# Working Notes on a Minibinder for a Helix-Hairpin-Helix Protein

The surface in play is a mostly helical patch near the target's C-terminus. Its acidic residues, Glu132, Glu140, Glu141 and Glu147, surround a less polar area around Val144, Leu145 and Pro150, with the basic Arg151 at one edge. The target is a helix-hairpin-helix domain-containing protein from Streptosporangiales.

Target sequence: MMFGGSLHAYVIRRRVFFHPVPSPSVGSPSPKDTTALRRPPPHLVPAPAEPSSLQVAAEQARRRLDARAEARALAASDPALARELGIGRPDLPRGYDDGGLVDVNHCPPEVLATLPGLTPELVERVVRAREECGGFVSVEELSVLAELPPRLTPRLAEQTIYLS

The binder is an 88-residue minibinder that covers this patch with its helices 3 and 4. On helix 3, Phe50 sits over target Val144 and Pro150, while Asp57 pairs with target Arg151. On helix 4, Leu77 covers target Val144 and Leu145, while Lys74, Arg78 and Arg81 face target glutamates.

Starting binder sequence: DEEEEEEEEFEFRVRLTEGEIEELLEKIEEFLRKAESNGMSYNEFVKRFFQIFQELDQYEEPPELSKELYRLIKEALRAYRRRRRRAA

Predicted complex (target, then binder):
Amino acid sequence: MMFGGSLHAYVIRRRVFFHPVPSPSVGSPSPKDTTALRRPPPHLVPAPAEPSSLQVAAEQARRRLDARAEARALAASDPALARELGIGRPDLPRGYDDGGLVDVNHCPPEVLATLPGLTPELVERVVRAREECGGFVSVEELSVLAELPPRLTPRLAEQTIYLS
Amino acid sequence: DEEEEEEEEFEFRVRLTEGEIEELLEKIEEFLRKAESNGMSYNEFVKRFFQIFQELDQYEEPPELSKELYRLIKEALRAYRRRRRRAA
């Protein structure tokens, strides 16, 4: 009976205990100043605050995403120019900012190793598959042909490009 | 009462039997024949295989027969890609 095509011959439970104190300092809402109810005098209004480190990181991330989108659009409309500009080739001297894209089809293995989740073994799989098939057209094809863990695909899709 | 067991963010893995893997291999071969005869686009072909890869990732490390499944998928995708390149 249990061997009659049942898919759940076994269930493995993995217990994940985490009560990450979501705000590790959900500390005291104790008033930090005793005059918080008064608005400051106008001449004590500080100059516009410097961007926080989080705001700086968010702006840098936005610029990086915009650069990637522009580079992808250029590669789609003018592939020869994309290659001349070195899109996806951080190993080459270049002035064009592509947002950190990696051209899986042409970059050297040391650049592949910078991609998220690519262990040395996975890099070797990519290089071998690339040579066998002459390059990839998409992150999905890369994942299947190089036998990469599928859970890596969303992050790889953000950083990879496939120039012919 | 089962409702009171709010325990676990357990990740569950299901194991395919060898018979189920063989049946899957047969269905994949049939899919390949039909895709070729029906003229399925390369992009659709790749997406379908990637979905199979995603589904297989939910299971425990497959036995020797599952290695044959991966080999078949990879060979079929490469063969289909070569046909599309030459036809273009």

Structures and outcomes alike are computed here; none is measured. Each mutant is compared with the baseline, the best design so far.

## E8D and F10R

E8D and F10R, on helix 1 of the binder, are predicted to have a neutral influence on binding to the target. Neither position has a steady target contact before or after. The pose shifts a little, and binder Asp57 now also rests against target Arg151. The likely reason for the small effect is that both side chains lie outside the interface. The baseline stays as it was.

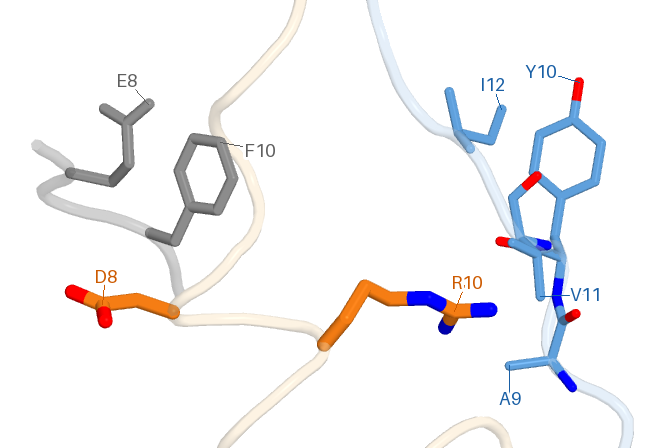
E8D and F10R on binder helix 1, with the old side chains gray, the new ones orange and target residues Ala9, Tyr10, Val11 and Ile12 blue. These views use one predicted model apiece and draw its polar contacts as dashes; some don't hold up in repeat predictions, and the text doesn't count them.

## R15W and Q54K

What R15W and Q54K together do to predicted binding is weaken it. Arg15, in a binder loop, has no steady target contact, and Gln54, on helix 3, only grazes target Pro150. The mutant's pose is too uncertain to read new contacts from, so the cause stays open, as does each edit's share. The baseline is kept.

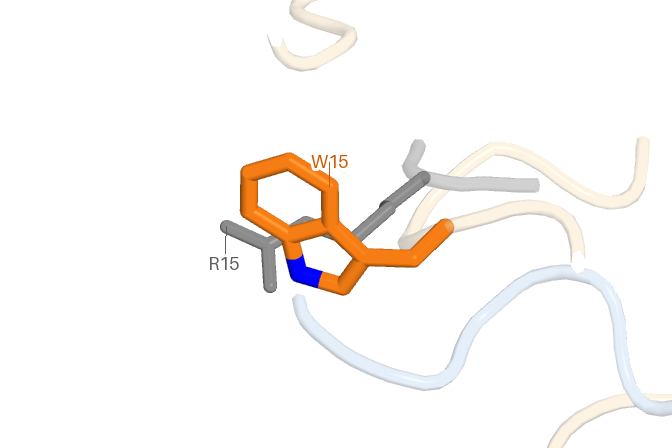
R15W in the binder loop, with the mutant laid onto the earlier design's pose and no target residue close enough to be drawn.

## Y42D, F50G, Q54L and K74E

Under Y42D, F50G, Q54L and K74E, predicted binding to the target is far worse. In the baseline, Tyr42 hydrogen-bonds to target Glu141, Phe50 covers five target residues from Glu140 to Thr153, and Lys74 pairs with target Glu147. The mutant has no reliable pose. A plausible reason is that glycine removes a large aromatic side chain while two new acids face an acidic surface, though the edits cannot be separated. None is carried forward.

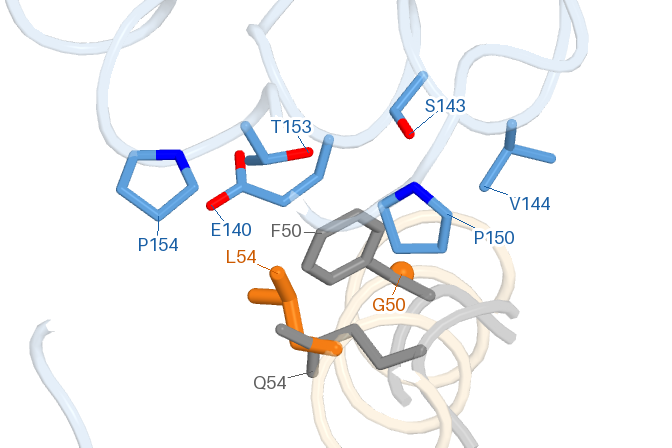
F50G and Q54L on binder helix 3, near target residues Glu140, Ser143, Val144, Pro150, Thr153 and Pro154.

## K47M

With K47M, the binder is predicted to bind the target more avidly. Lys47, on helix 3, has no steady target contact; Met47 lies against target Glu140. As this is the only edit, the gain belongs to it, and the new contact probably contributes, although the pose also shifts. K47M joins the baseline.

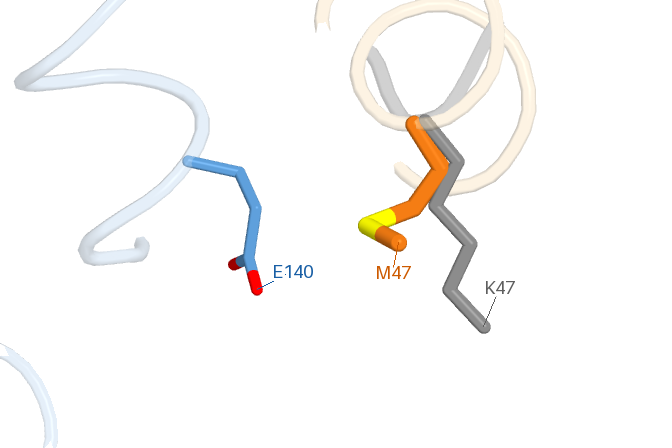
K47M on binder helix 3, beside target residue Glu140.

## F49A and D57E

Assessed together, F49A and D57E give a mutant predicted to perform like the baseline. Phe49 only brushes target Val144, and so does Ala49. At position 57, aspartate touches target Pro150, while glutamate reaches both Pro150 and Arg151. Keeping the negative charge beside a basic residue may be why the change costs nothing visible. The baseline does not change.

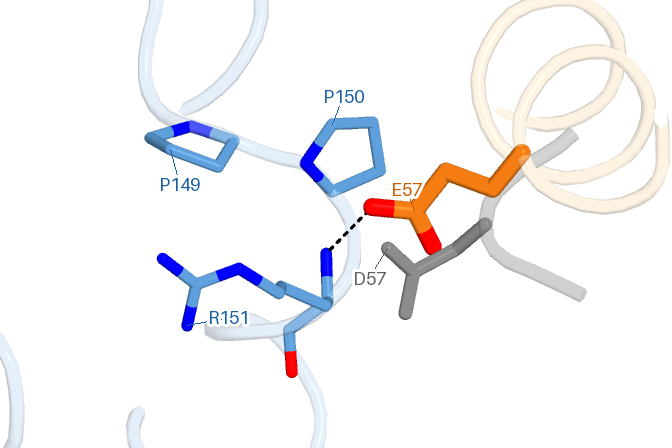
D57E on binder helix 3, with the old binder laid onto the new pose, near target residues Pro149, Pro150 and Arg151.

## V46I and F50Y

Should V46I and F50Y be made, recognition of the target is predicted to deteriorate. Ile46 keeps the contacts of Val46 with target Glu140 and Glu141. Tyr50 gains a hydrogen bond to target Thr153 but leaves Pro150. On helix 4, Lys74 and Leu77 each lose a contact, and Arg78 loses its salt bridge with target Glu132. Those losses may outweigh the new bond, but neither edit can be blamed alone. Both are dropped.

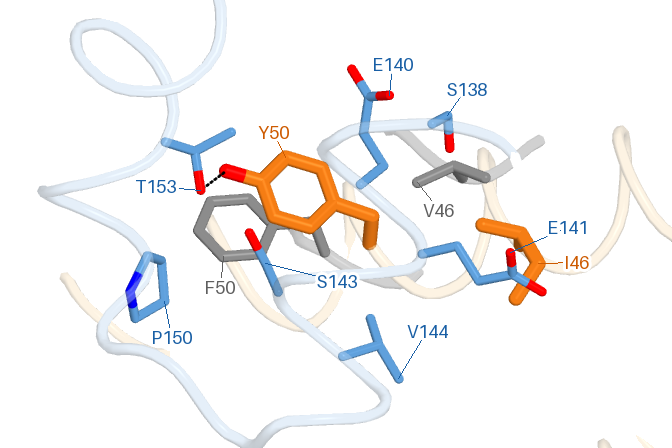
V46I and F50Y on binder helix 3, near target residues Ser138, Glu140, Glu141, Ser143, Val144, Pro150 and Thr153.

## N38G, F49A, F50Y and K74A

N38G, F49A, F50Y and K74A, made together in and around the binding region, are predicted to favor binding to the target. Tyr50 now keeps Pro150, hydrogen-bonding to its backbone and also to target Thr153. Ala49 rests on target Val144. Ala74 gives up the salt bridge of Lys74 with target Glu147, but Arg78 forms one there instead, which may cover the loss. Gly38, in a loop, touches nothing on the target. No single edit earns the credit, and all four enter the baseline.

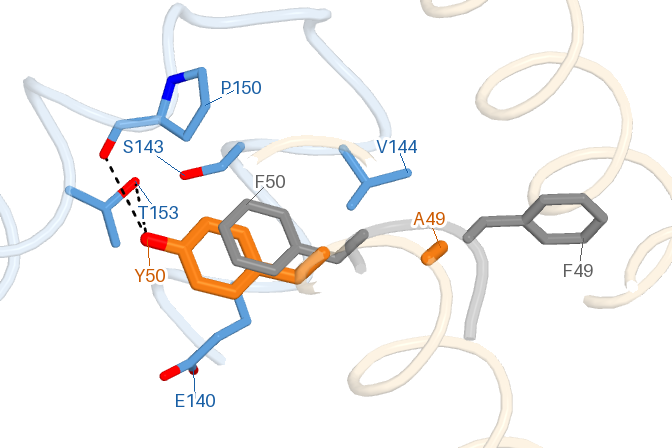
F49A and F50Y on binder helix 3, near target residues Glu140, Ser143, Val144, Pro150 and Thr153.

## E44D, D57L, Y70F and R85E

What E44D, D57L, Y70F and R85E do to predicted binding is weaken it greatly. Leu57 still touches target Pro150 but cannot pair with target Arg151 as Asp57 does. Glu85 loses the hydrogen bond Arg85 makes to the backbone of target Cys133. Tyr50 also lets go of Pro150. The loss of charge pairing at 57 is a likely contributor, though four edits share the result. The baseline stands.

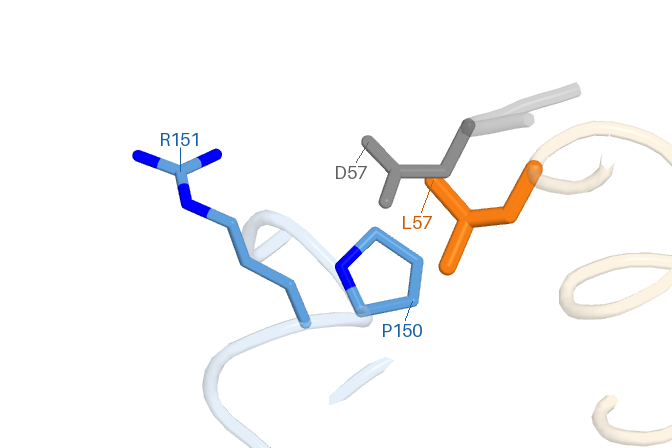
D57L on binder helix 3, near target residues Pro150 and Arg151.

## L77F

Under L77F, predicted binding to the target is far worse. Leu77, on helix 4, covers target Val144 and Leu145. Phe77 touches both and adds Glu141, so the contacts at this position do not explain the drop. The whole pose is different, however, and the bulkier ring may be what the original arrangement cannot accommodate. As a lone edit, L77F carries the full penalty, and leucine stays.

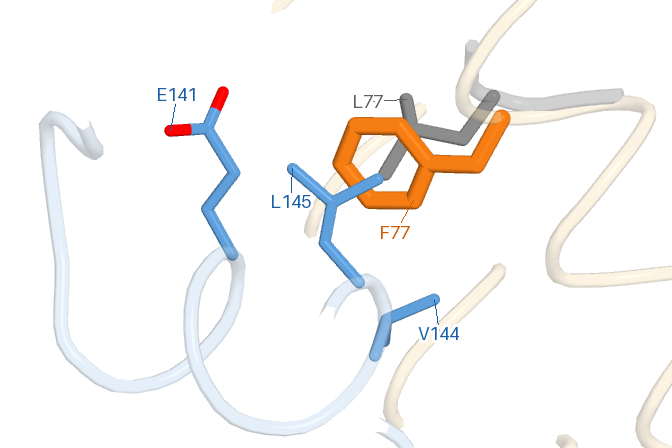
L77F on binder helix 4, with the old binder laid onto the new pose, near target residues Glu141, Val144 and Leu145.

## M47Y and D57F

With M47Y and D57F, the binder is predicted to bind the target far less avidly. Tyr47 loses the contact Met47 makes with target Glu140. Phe57 lies against target Pro149 and Pro150 but gives up the salt bridge with Arg151. Elsewhere, Arg78 loses its pairing with target Glu147. An aromatic ring cannot replace the charge of Asp57, which may be part of the cause; the two edits are not separated. The baseline is unchanged.

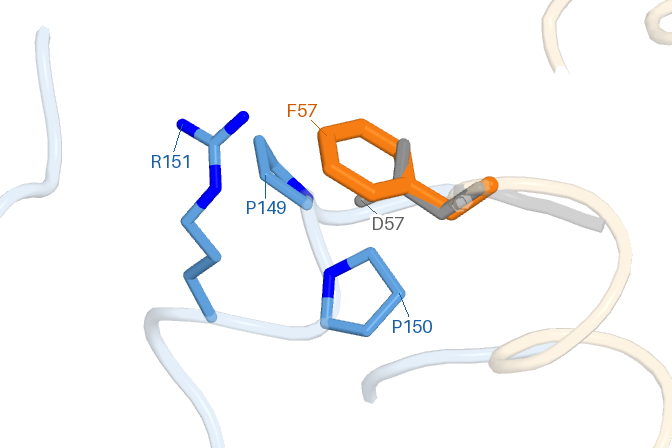
D57F on binder helix 3, with the old binder laid onto the new pose, near target residues Pro149, Pro150 and Arg151.

## E44M, Y70A, R81W and R85W

Assessed together, E44M, Y70A, R81W and R85W give a mutant predicted to fall far short of the baseline. Arg81 pairs with target Glu141 and hydrogen-bonds to the backbone of target Cys133 and Gly135; Trp81 keeps only a contact with Cys133. Trp85 loses the backbone bond of Arg85. Removing two positive charges from an acidic surface is a reasonable explanation, though the pose also differs and the other edits may matter. None is kept.

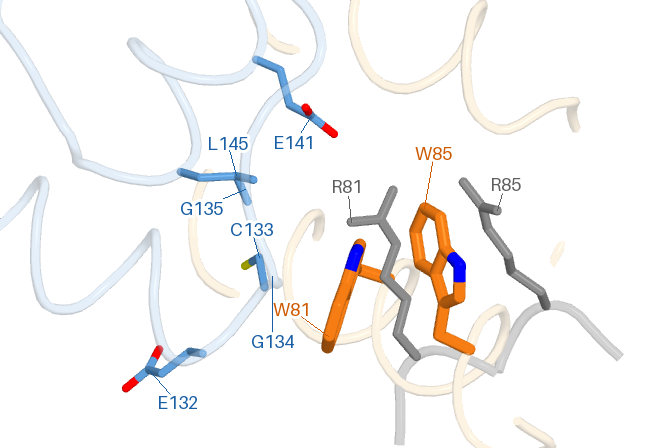
R81W and R85W on binder helix 4, near target residues Glu132, Cys133, Gly134, Gly135, Glu141 and Leu145.

## F53E

Should F53E be made, recognition of the target is predicted to continue unaltered. Phe53, on helix 3, touches target Val144, Glu147 and Pro150. Glu53 keeps Val144 and Pro150, leaves Glu147 and hydrogen-bonds to target Ser143. That new bond may offset the lost contact and the salt bridge Arg78 gives up with Glu147. The baseline retains phenylalanine.

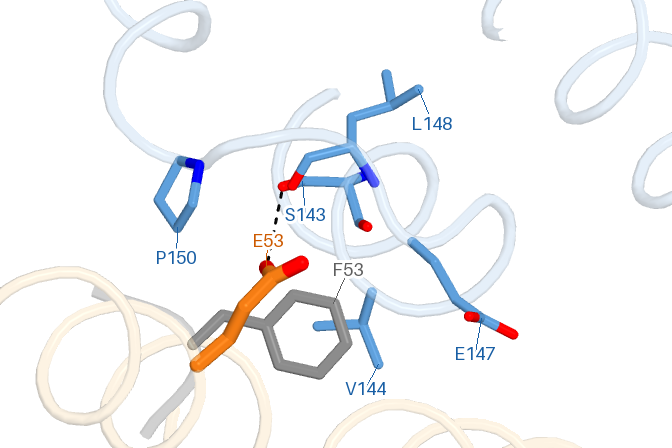
F53E on binder helix 3, with the old binder laid onto the new pose, near target residues Ser143, Val144, Glu147, Leu148 and Pro150.

## Q51I

Q51I, on helix 3 of the binder, is predicted to disfavor binding to the target. Neither Gln51 nor Ile51 has a steady target contact, and the only gain is Ala74 touching target Val144. The contacts therefore leave the penalty unexplained. Glutamine stays in the baseline.

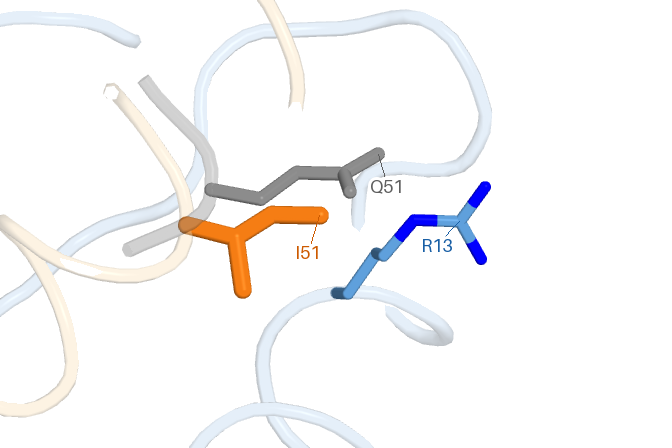
Q51I on binder helix 3, with the old binder laid onto the new pose, near the target's own Arg13.

## Y70M

What Y70M does to predicted binding is strengthen it. Tyr70, on helix 4, only grazes target Glu147 and Pro150, and Met70 touches neither. The pose shifts, and neighboring Arg71 now rests against Glu147. Bringing opposite charges together there may help, but the benefit is indirect at most. The edit stands alone, so the gain is its own, and methionine enters the baseline.

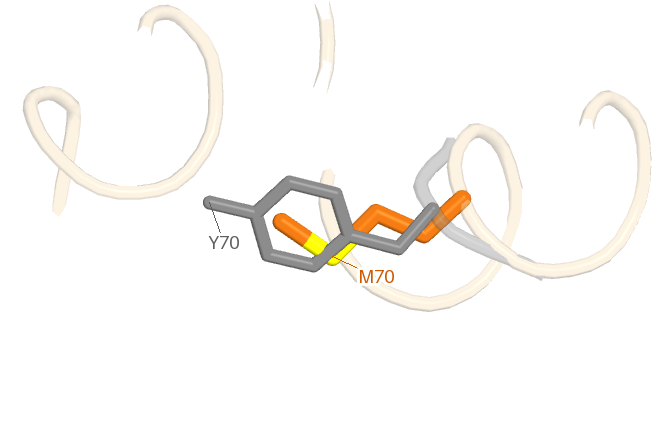
Y70M on binder helix 4, with the old binder laid onto the new pose and no target residue close enough to be drawn.

## L32Y

Under L32Y, predicted binding to the target is worse. Position 32, on helix 2, has no steady target contact with either residue. Arg78 does lose its salt bridge with target Glu147, but F53E loses the same bridge without a predicted cost, so this is not a full explanation. Leucine remains.

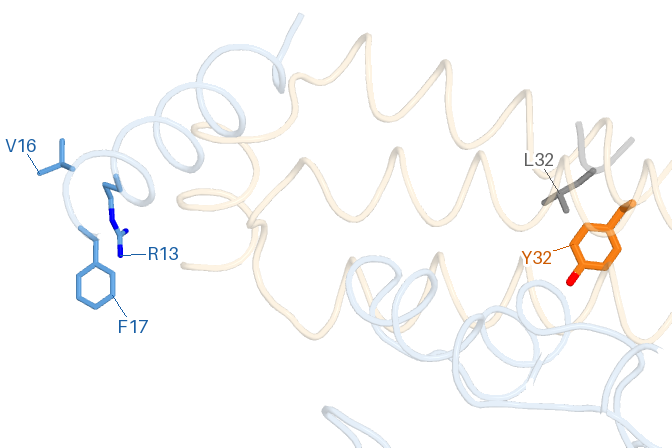
L32Y on binder helix 2, near target residues Arg13, Val16 and Phe17.

## L32K and R81K

With L32K and R81K, the binder is predicted to bind the target more avidly. Lys32 makes no steady target contact. Lys81 loses the hydrogen bond to the backbone of target Cys133 but keeps the one to Gly135 and the salt bridge with Glu141. Retaining positive charge probably explains why position 81 tolerates the swap; what produces the gain is unclear, since the edits come together. Both join the baseline.

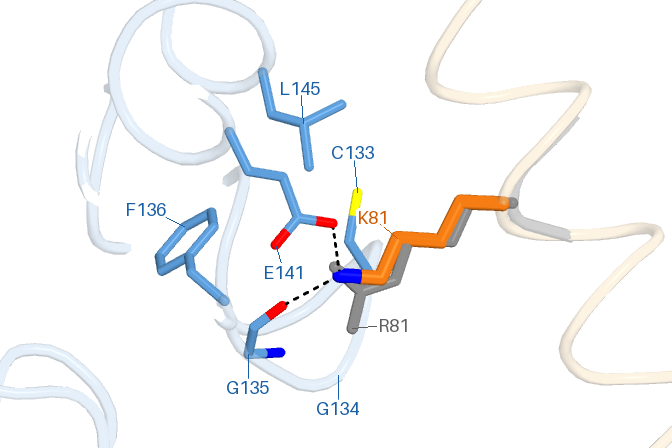
R81K on binder helix 4, near target residues Cys133, Gly134, Gly135, Phe136, Glu141 and Leu145.

## The final design

The last baseline is the best design overall, with a large predicted improvement over the start. It carries L32K, N38G, K47M, F49A, F50Y, Y70M, K74A and R81K.

Final binder sequence: DEEEEEEEEFEFRVRLTEGEIEELLEKIEEFKRKAESGGMSYNEFVMRAYQIFQELDQYEEPPELSKELMRLIAEALRAYKRRRRRAA

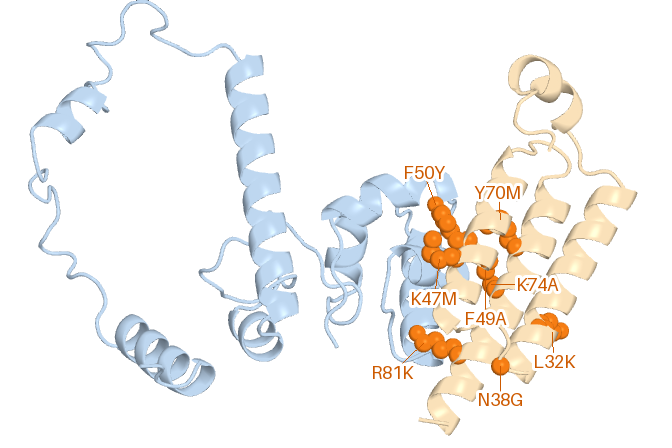
The whole final complex, with the target pale blue, the binder pale orange and the side chains that differ from the start shown as orange spheres.

## What this target wants from a binder

The predictions favor a helix 3 that covers target Val144 and Pro150 and a helix 4 that answers the glutamates with positive charge.

On helix 3, position 47 suits methionine better than lysine, the clearest single-edit lesson at a contact. Position 50 seems to want a large aromatic: tyrosine belongs to one improved combination and one weakened one, so its value depends on context, while glycine appears only in a mutant that fares far worse. Position 57 favors an acid facing target Arg151. Glutamate is tolerated, whereas leucine and phenylalanine both appear in much weaker combinations. Position 53 accepts phenylalanine or glutamate.

On helix 4, position 77 calls for leucine, not phenylalanine. Position 81 suits lysine or arginine, and tryptophan is best avoided. Arginine also looks preferable at 85, though both replacements were tested alongside other edits. Alanine is acceptable at 74, provided Arg78 can reach target Glu147; glutamate there is a risk.

Positions away from the contacts still matter. Isoleucine at 51 and tyrosine at 32 are predicted to hurt, and methionine at 70 to help, for reasons the contacts only partly show.